# Nanobody variants against an alphaproteobacterial CENP-V/GFA domain protein

The surface covered by this nanobody was made mostly of loops from three parts of the target: the N-terminus, a segment with adjacent glutamate and arginine residues, and a proline-rich stretch following a short helix. The target was a CENP-V/GFA domain-containing protein from Alphaproteobacteria. Binding was never measured, and every structure and outcome here came from a predictive model.

Target sequence: MTDTGKIEGGCQCGAVRYEIASAPERISVCHCRDCQKSAGAPMVAWAMIPADDFRVSAGEARSVNSSGDSFRYFCGNCGTGLYYTNETYLPGIVDVQLMTLDTPEAFPPGAQVQTAEQAGWVTHLAAIPAFTRYPGAD

Starting nanobody: QVQLVESGGGMVQPGGSLRLSCAASGFTVSDHIASWVRRAPGKGPEWVSTIYGDGDDINYADSVKGRFTISRDNAKNTLYLQMNSLKPEDTALYYCAADSTEDWRWHWGQGTQVTVSS

Predicted structure:
Amino acid sequence: MTDTGKIEGGCQCGAVRYEIASAPERISVCHCRDCQKSAGAPMVAWAMIPADDFRVSAGEARSVNSSGDSFRYFCGNCGTGLYYTNETYLPGIVDVQLMTLDTPEAFPPGAQVQTAEQAGWVTHLAAIPAFTRYPGAD
Amino acid sequence: QVQLVESGGGMVQPGGSLRLSCAASGFTVSDHIASWVRRAPGKGPEWVSTIYGDGDDINYADSVKGRFTISRDNAKNTLYLQMNSLKPEDTALYYCAADSTEDWRWHWGQGTQVTVSS
């Protein structure tokens, strides 16, 4: 998408909003333990955005230094994790949590990384019962 | 080297049909996740449809389900979007996108305009 207009996202409560000026090209799912602990989730989907193409358009994200030069940004009101920076390993990049985009389905992941730290049960989800809603509500 | 070129857009009256094409070069479409995404004037991107892997898994946005059909032609290395029962709200610039295994990046075309009006 060579002329994308603005791609937008934000936190669950709406207090922090951001804009992305170009379509993400590098989109991955990370299975590392840091991502698992930070999000309380088995994996996190990320979109790498050149820093010049990213800006916070409303509100202000809070940050924590999670390890080394890693900074994780989140909404101070609702706790939604939003984006990540590391100028040592990702100079000039803002790594956006994909599922905080308004239209995350437009940008599916193309790769998985850090599967060495993947929870073992994640690869077996297709083998356990799945429900469209809660059990008994189908 | 990797390139996606959309075509087949144009003006059509409500209730009409169009078929969009997305010709790929520099990679094989049948081996990749591929999508159609549209952007109406003044709006953000809207996901339309995705086809996964060898074409066995297809998803549609609710707004187009039953009216649009995504498909591939492996011999022509081309992705298609058949759009039937078109409505004014389908007016948008339509993009195709696919993941390239050569550089594991999503590549986007420049888009083709679809205009549905009386």

Numbering is sequential along each chain, with no antibody scheme applied. At the start, binder framework residues V37, R39, P45, W47, Y95 and W108 covered the target's N-terminus and its A23, E105, A106 and F107. From CDR3, R105 and W106 reached target E25 and its surroundings. This design served as the first lead.

## 1. I33M

I33M, in CDR1, ranked worse than the starting design and was dropped. The isoleucine had only grazed target P108 and P109. The model could not place the variant reliably, and such light contact did not explain why.

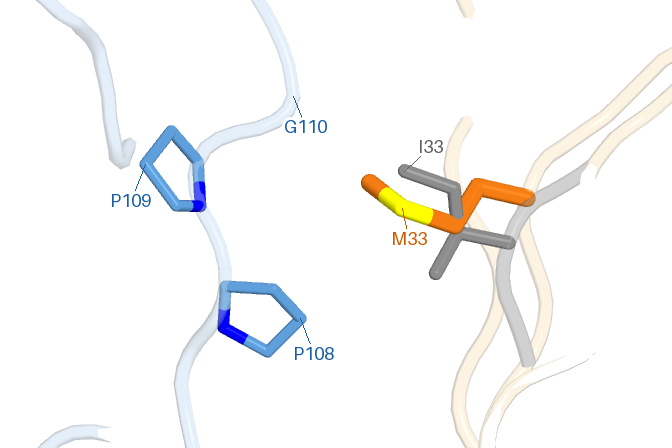
Binder I33M beside target P108, P109 and G110, with the old side chain gray, the new one orange and target residues blue. Throughout, dashed lines are the polar contacts of just the one model drawn; a bond that most other predictions lack is treated as absent in the text.

## 2. R105D

R105D made the nanobody less likely to bind, by the model, and was not kept. The arginine had formed a salt bridge with target E25 while lying against the similarly charged target R26. No dependable complex emerged, but aspartate plausibly turned attraction to E25 into repulsion.

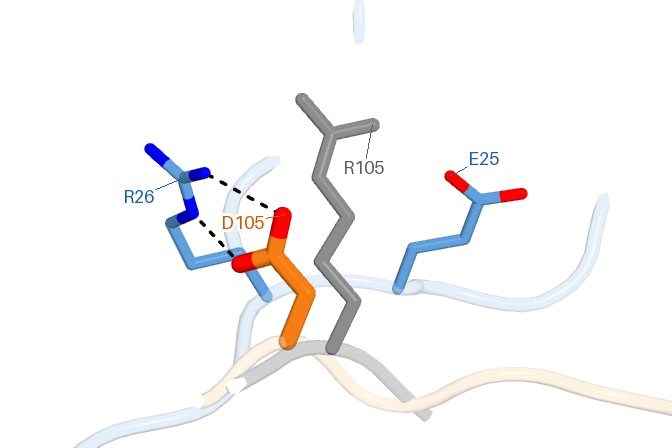
Binder R105D with target E25 and R26.

## 3. D99S+W106D

The CDR3 pair D99S+W106D was predicted to be deleterious and was discarded. D99 had merely brushed target G110, whereas W106 had rested against target E25, I27 and P108, with hydrogen bonds to the E25 and P108 backbones. Losing the ring seemed the likelier cause, although the replacements were not separated and the variant's placement was uncertain.

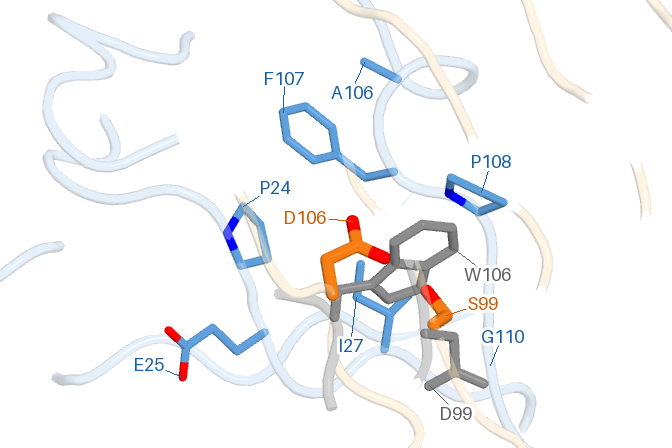
Binder D99S+W106D, laid onto the earlier pose, near target E25, I27, P108 and G110.

## 4. I33V

I33V ranked below the current lead, which stayed in place. Valine is one carbon smaller than isoleucine and might have reached target P108 and P109 less well, but there was no trustworthy bound structure to support that reading.

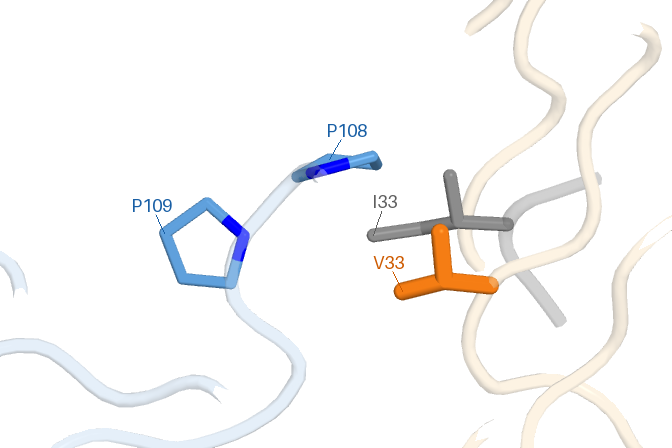
Binder I33V next to target P108 and P109.

## 5. W104S

With W104S in CDR3, binding became less likely in the model, so tryptophan was retained. It had made only glancing contact with target R26 and A111, yet the variant could not be positioned with confidence. The large ring may have supported the shape of the binder's own loop.

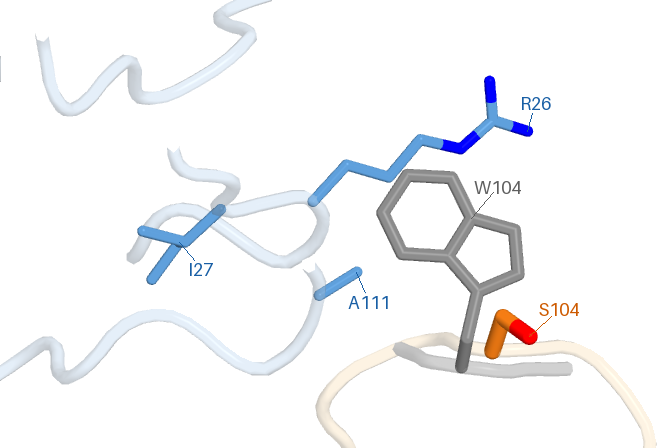
Binder W104S with target R26, I27 and A111.

## 6. R105Q+W106E

R105Q+W106E ranked worse and was set aside. It removed both the charge that paired with target E25 and the ring that lay against target I27 and P108, and it introduced an acid near E25. Any of these could have mattered, and the bound arrangement was unresolved.

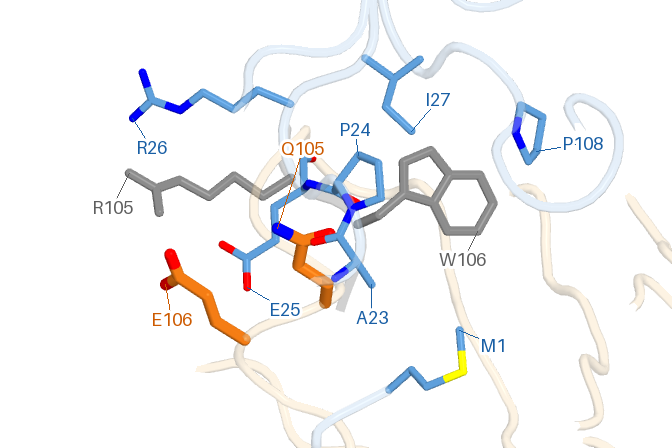
Binder R105Q+W106E, superimposed on the earlier pose, with target E25, R26, I27 and P108.

## 7. I33T+D99A

I33T+D99A was predicted to be about neutral, leaving the current lead unchanged. The original residues had skimmed target P108, P109 and G110, and neither new one held a steady contact. Those light contacts appeared dispensable here, though one replacement could have offset the other.

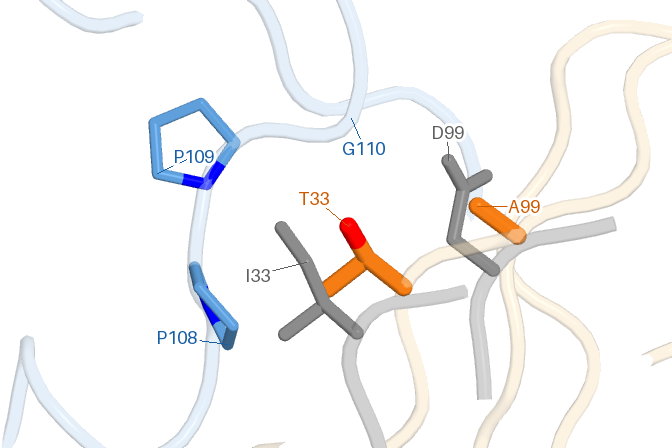
Binder I33T+D99A alongside target P108, P109 and G110.

## 8. S35F+W106Y

S35F+W106Y ranked better and became the current lead. In CDR1, F35 settled against target P108, which serine had hardly reached. Y106 kept the main-chain hydrogen bond to target E25 and the packing against E25 and I27. It gave up packing with P108, but hydrogen-bonded to the backbones of both P108 and G110.

Elsewhere, binder I33 gained contact with target P108 and G110, and binder P45 exchanged target I7 for A106. Binder V37 lost target A106, and binder W47 lost target E105. Nonpolar cover for the proline was a plausible benefit, but this step could not apportion credit.

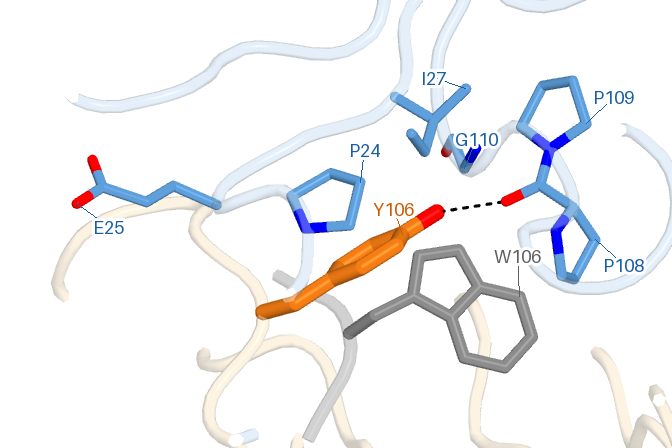
Binder W106Y among target E25, I27, P108 and G110.

## 9. F35I

F35I was more likely to bind, by the model, and was carried forward. Like phenylalanine, isoleucine sat against target P108. Binder V37 and W47 regained target A106 and E105, respectively, and binder P45 added a backbone hydrogen bond to target T103. Contacts from binder I33, P45 and W47 to target G110, A106 and P108, respectively, disappeared. The smaller hydrophobic side chain may have let the framework seat better.

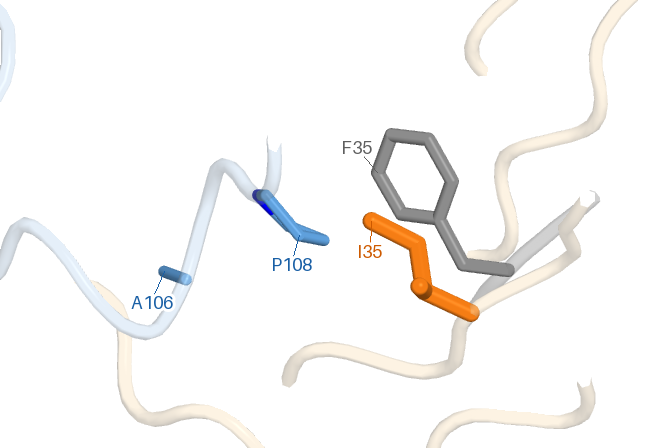
Binder F35I near target A106 and P108.

## 10. Y106L

Y106L was predicted to be deleterious, and tyrosine stayed. Leucine preserved the main-chain hydrogen bond and packing with target E25, but lost target I27 and the hydrogen bond to the P108 backbone. Hydrophobicity alone seemed insufficient without tyrosine's reach and polar tip.

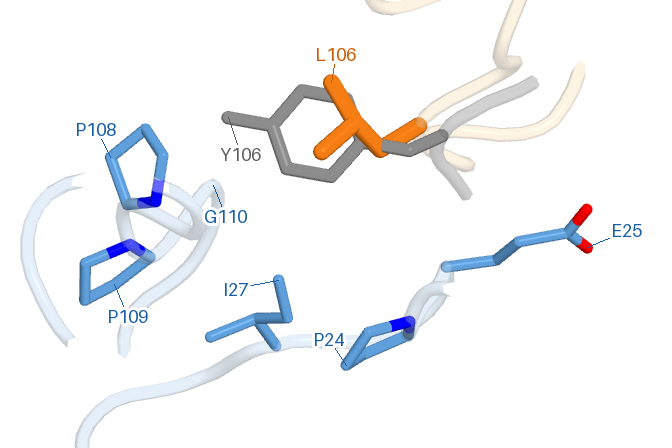
Binder Y106L with target E25, I27 and P108.

## 11. Y52Q

Y52Q, in CDR2, ranked far worse and was rejected. Tyrosine had only just reached target P108, and glutamine made no lasting contact, while binder R39 gained a hydrogen bond to the target K6 backbone. These contacts did not account for so large a decline.

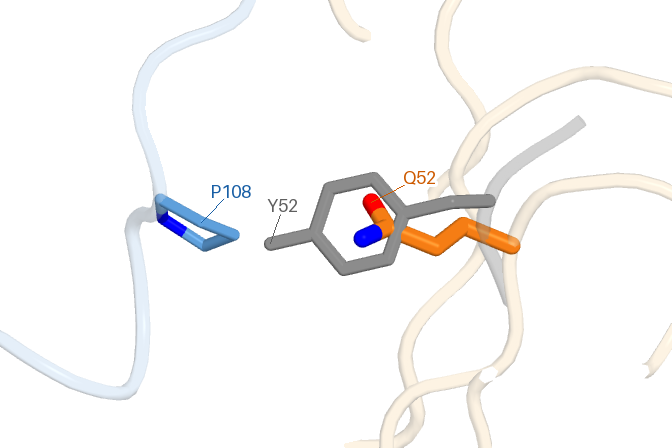
Binder Y52Q beside target P108.

## 12. I33V

Applied to the current lead, I33V lowered the modelled likelihood of binding and was not adopted. Isoleucine had by then been nestled against target P108, whereas valine only brushed P108 and P109. The shorter side chain probably left a looser fit.

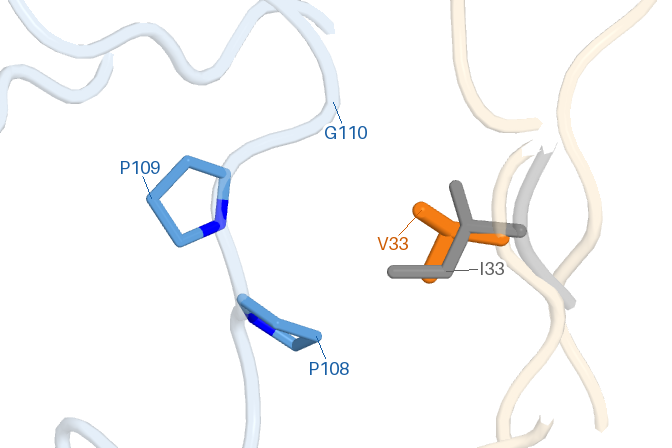
Binder I33V near target P108, P109 and G110.

## 13. I33Y

I33Y was predicted to be strongly deleterious, so isoleucine remained. In place of its contact with target P108, the model found no convincing arrangement of the complex. Tyrosine may have been too bulky for this position.

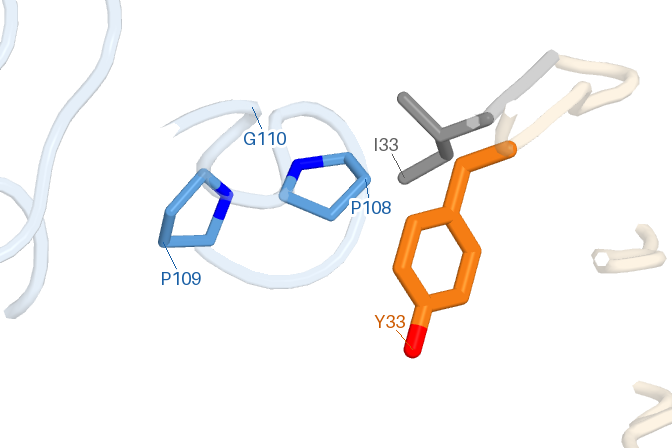
Binder I33Y with target P108, P109 and G110.

## 14. Y106W

The reversion Y106W ranked far worse and was dropped. Tryptophan retained tyrosine's contacts and added packing with target P108. Meanwhile, binder I33 lost P108 and binder R39 gained a hydrogen bond to the target K6 backbone. This step isolated a preference for tyrosine in the I35 background, although the contacts did not explain its size.

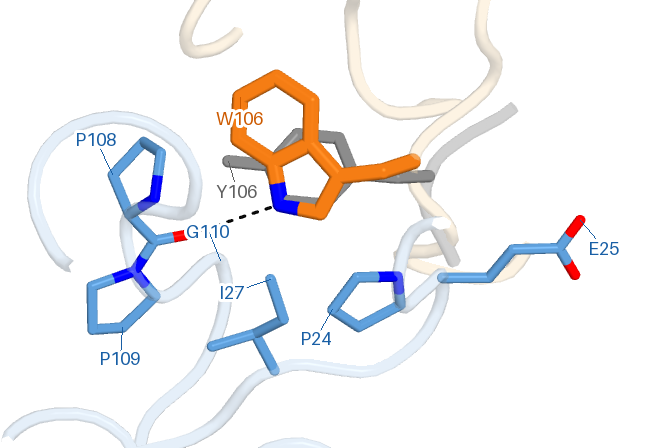
Binder Y106W among target E25, I27, P108 and G110.

## 15. D99Y

D99Y made the nanobody far more likely to bind, by the model, and joined the current lead. Aspartate had held no stable contact, while tyrosine lay against target G110. Glycine leaves its backbone exposed, which can suit a flat ring. Binder Y106 also gained packing with target P108, and binder R39 hydrogen-bonded to the target K6 backbone. Binder I33 and W104 lost target P108 and A111, respectively.

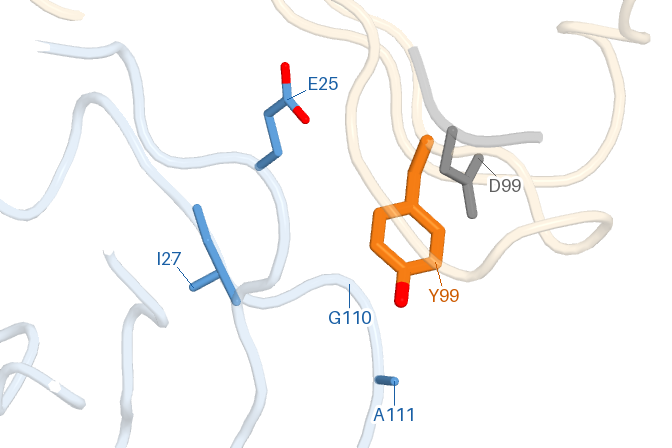
Binder D99Y with target E25, I27, G110 and A111.

## 16. T50Y+R105D

T50Y+R105D ranked far below the current lead and was discarded. CDR2 position 50 had no steady target contact in either form. D105 reversed the charge pairing, forming a salt bridge with target R26 while sitting close to the negative target E25. Binder D103 and W104 gained backbone hydrogen bonds to R26, and binder I33 regained target P108. Repulsion from E25 would fit step 2, but an effect of Y50 could not be excluded.

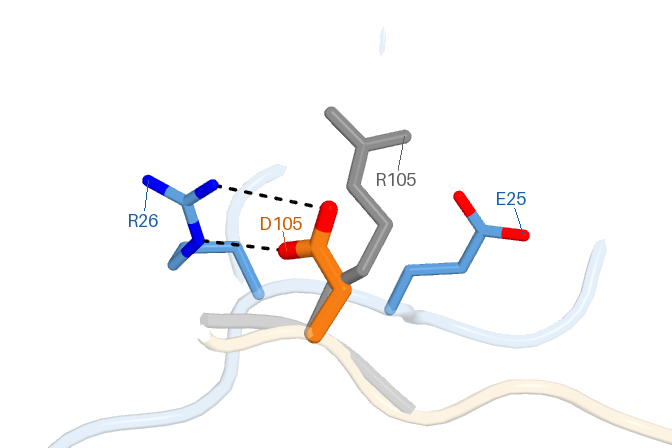
Binder R105D beside target E25 and R26.

## 17. Y99M

Y99M was predicted to be deleterious and was not retained. Methionine still met target G110, but binder Y106 lost its packing with target P108. The ring at position 99 may therefore have helped position Y106 as well as covering the glycine.

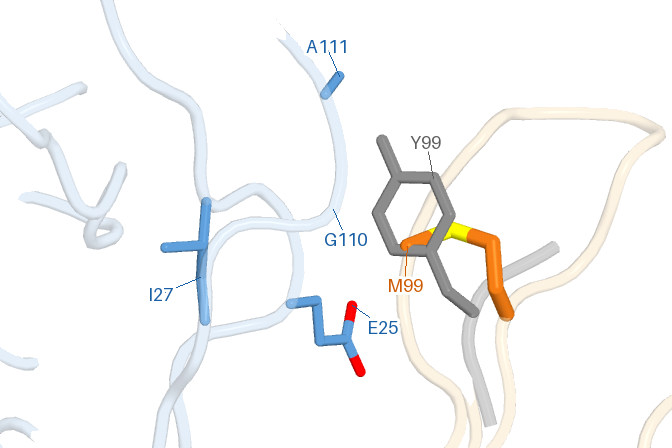
Binder Y99M near target E25, I27, G110 and A111.

## What the predictions favored

The best design came from step 15. It carried S35I+D99Y+W106Y and ranked far better than the start, with a confidently predicted interface.

Final nanobody: QVQLVESGGGMVQPGGSLRLSCAASGFTVSDHIAIWVRRAPGKGPEWVSTIYGDGDDINYADSVKGRFTISRDNAKNTLYLQMNSLKPEDTALYYCAAYSTEDWRYHWGQGTQVTVSS

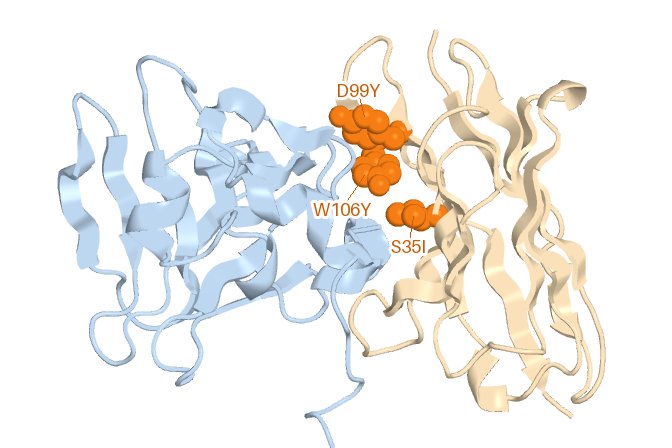
The whole final complex, with the target pale blue, the binder pale orange and side chains that differ from the start as orange spheres.

Much of the modelled interface rested on binder framework residues that were never varied. V37, P45, W47, Y95 and W108 covered target M1, A106 and F107, while R39 hydrogen-bonded to the target's N-terminal backbone.

In the binder's CDRs, the predictions favored a compact hydrophobic isoleucine at 35 against target P108, a tyrosine at 99 over target G110, and an arginine at 105 paired with target E25. At 106 they favored tyrosine, which spanned target E25, I27 and P108 and hydrogen-bonded to the backbone there.

They disfavored acidic residues at binder 105, leucine or tryptophan at 106, and methionine in place of Y99. Acids at 106 also fared poorly, though only paired replacements tested them. Finally, the predictions favored keeping binder I33, Y52 and W104: despite their modest contacts, every single replacement tried at those positions ranked worse.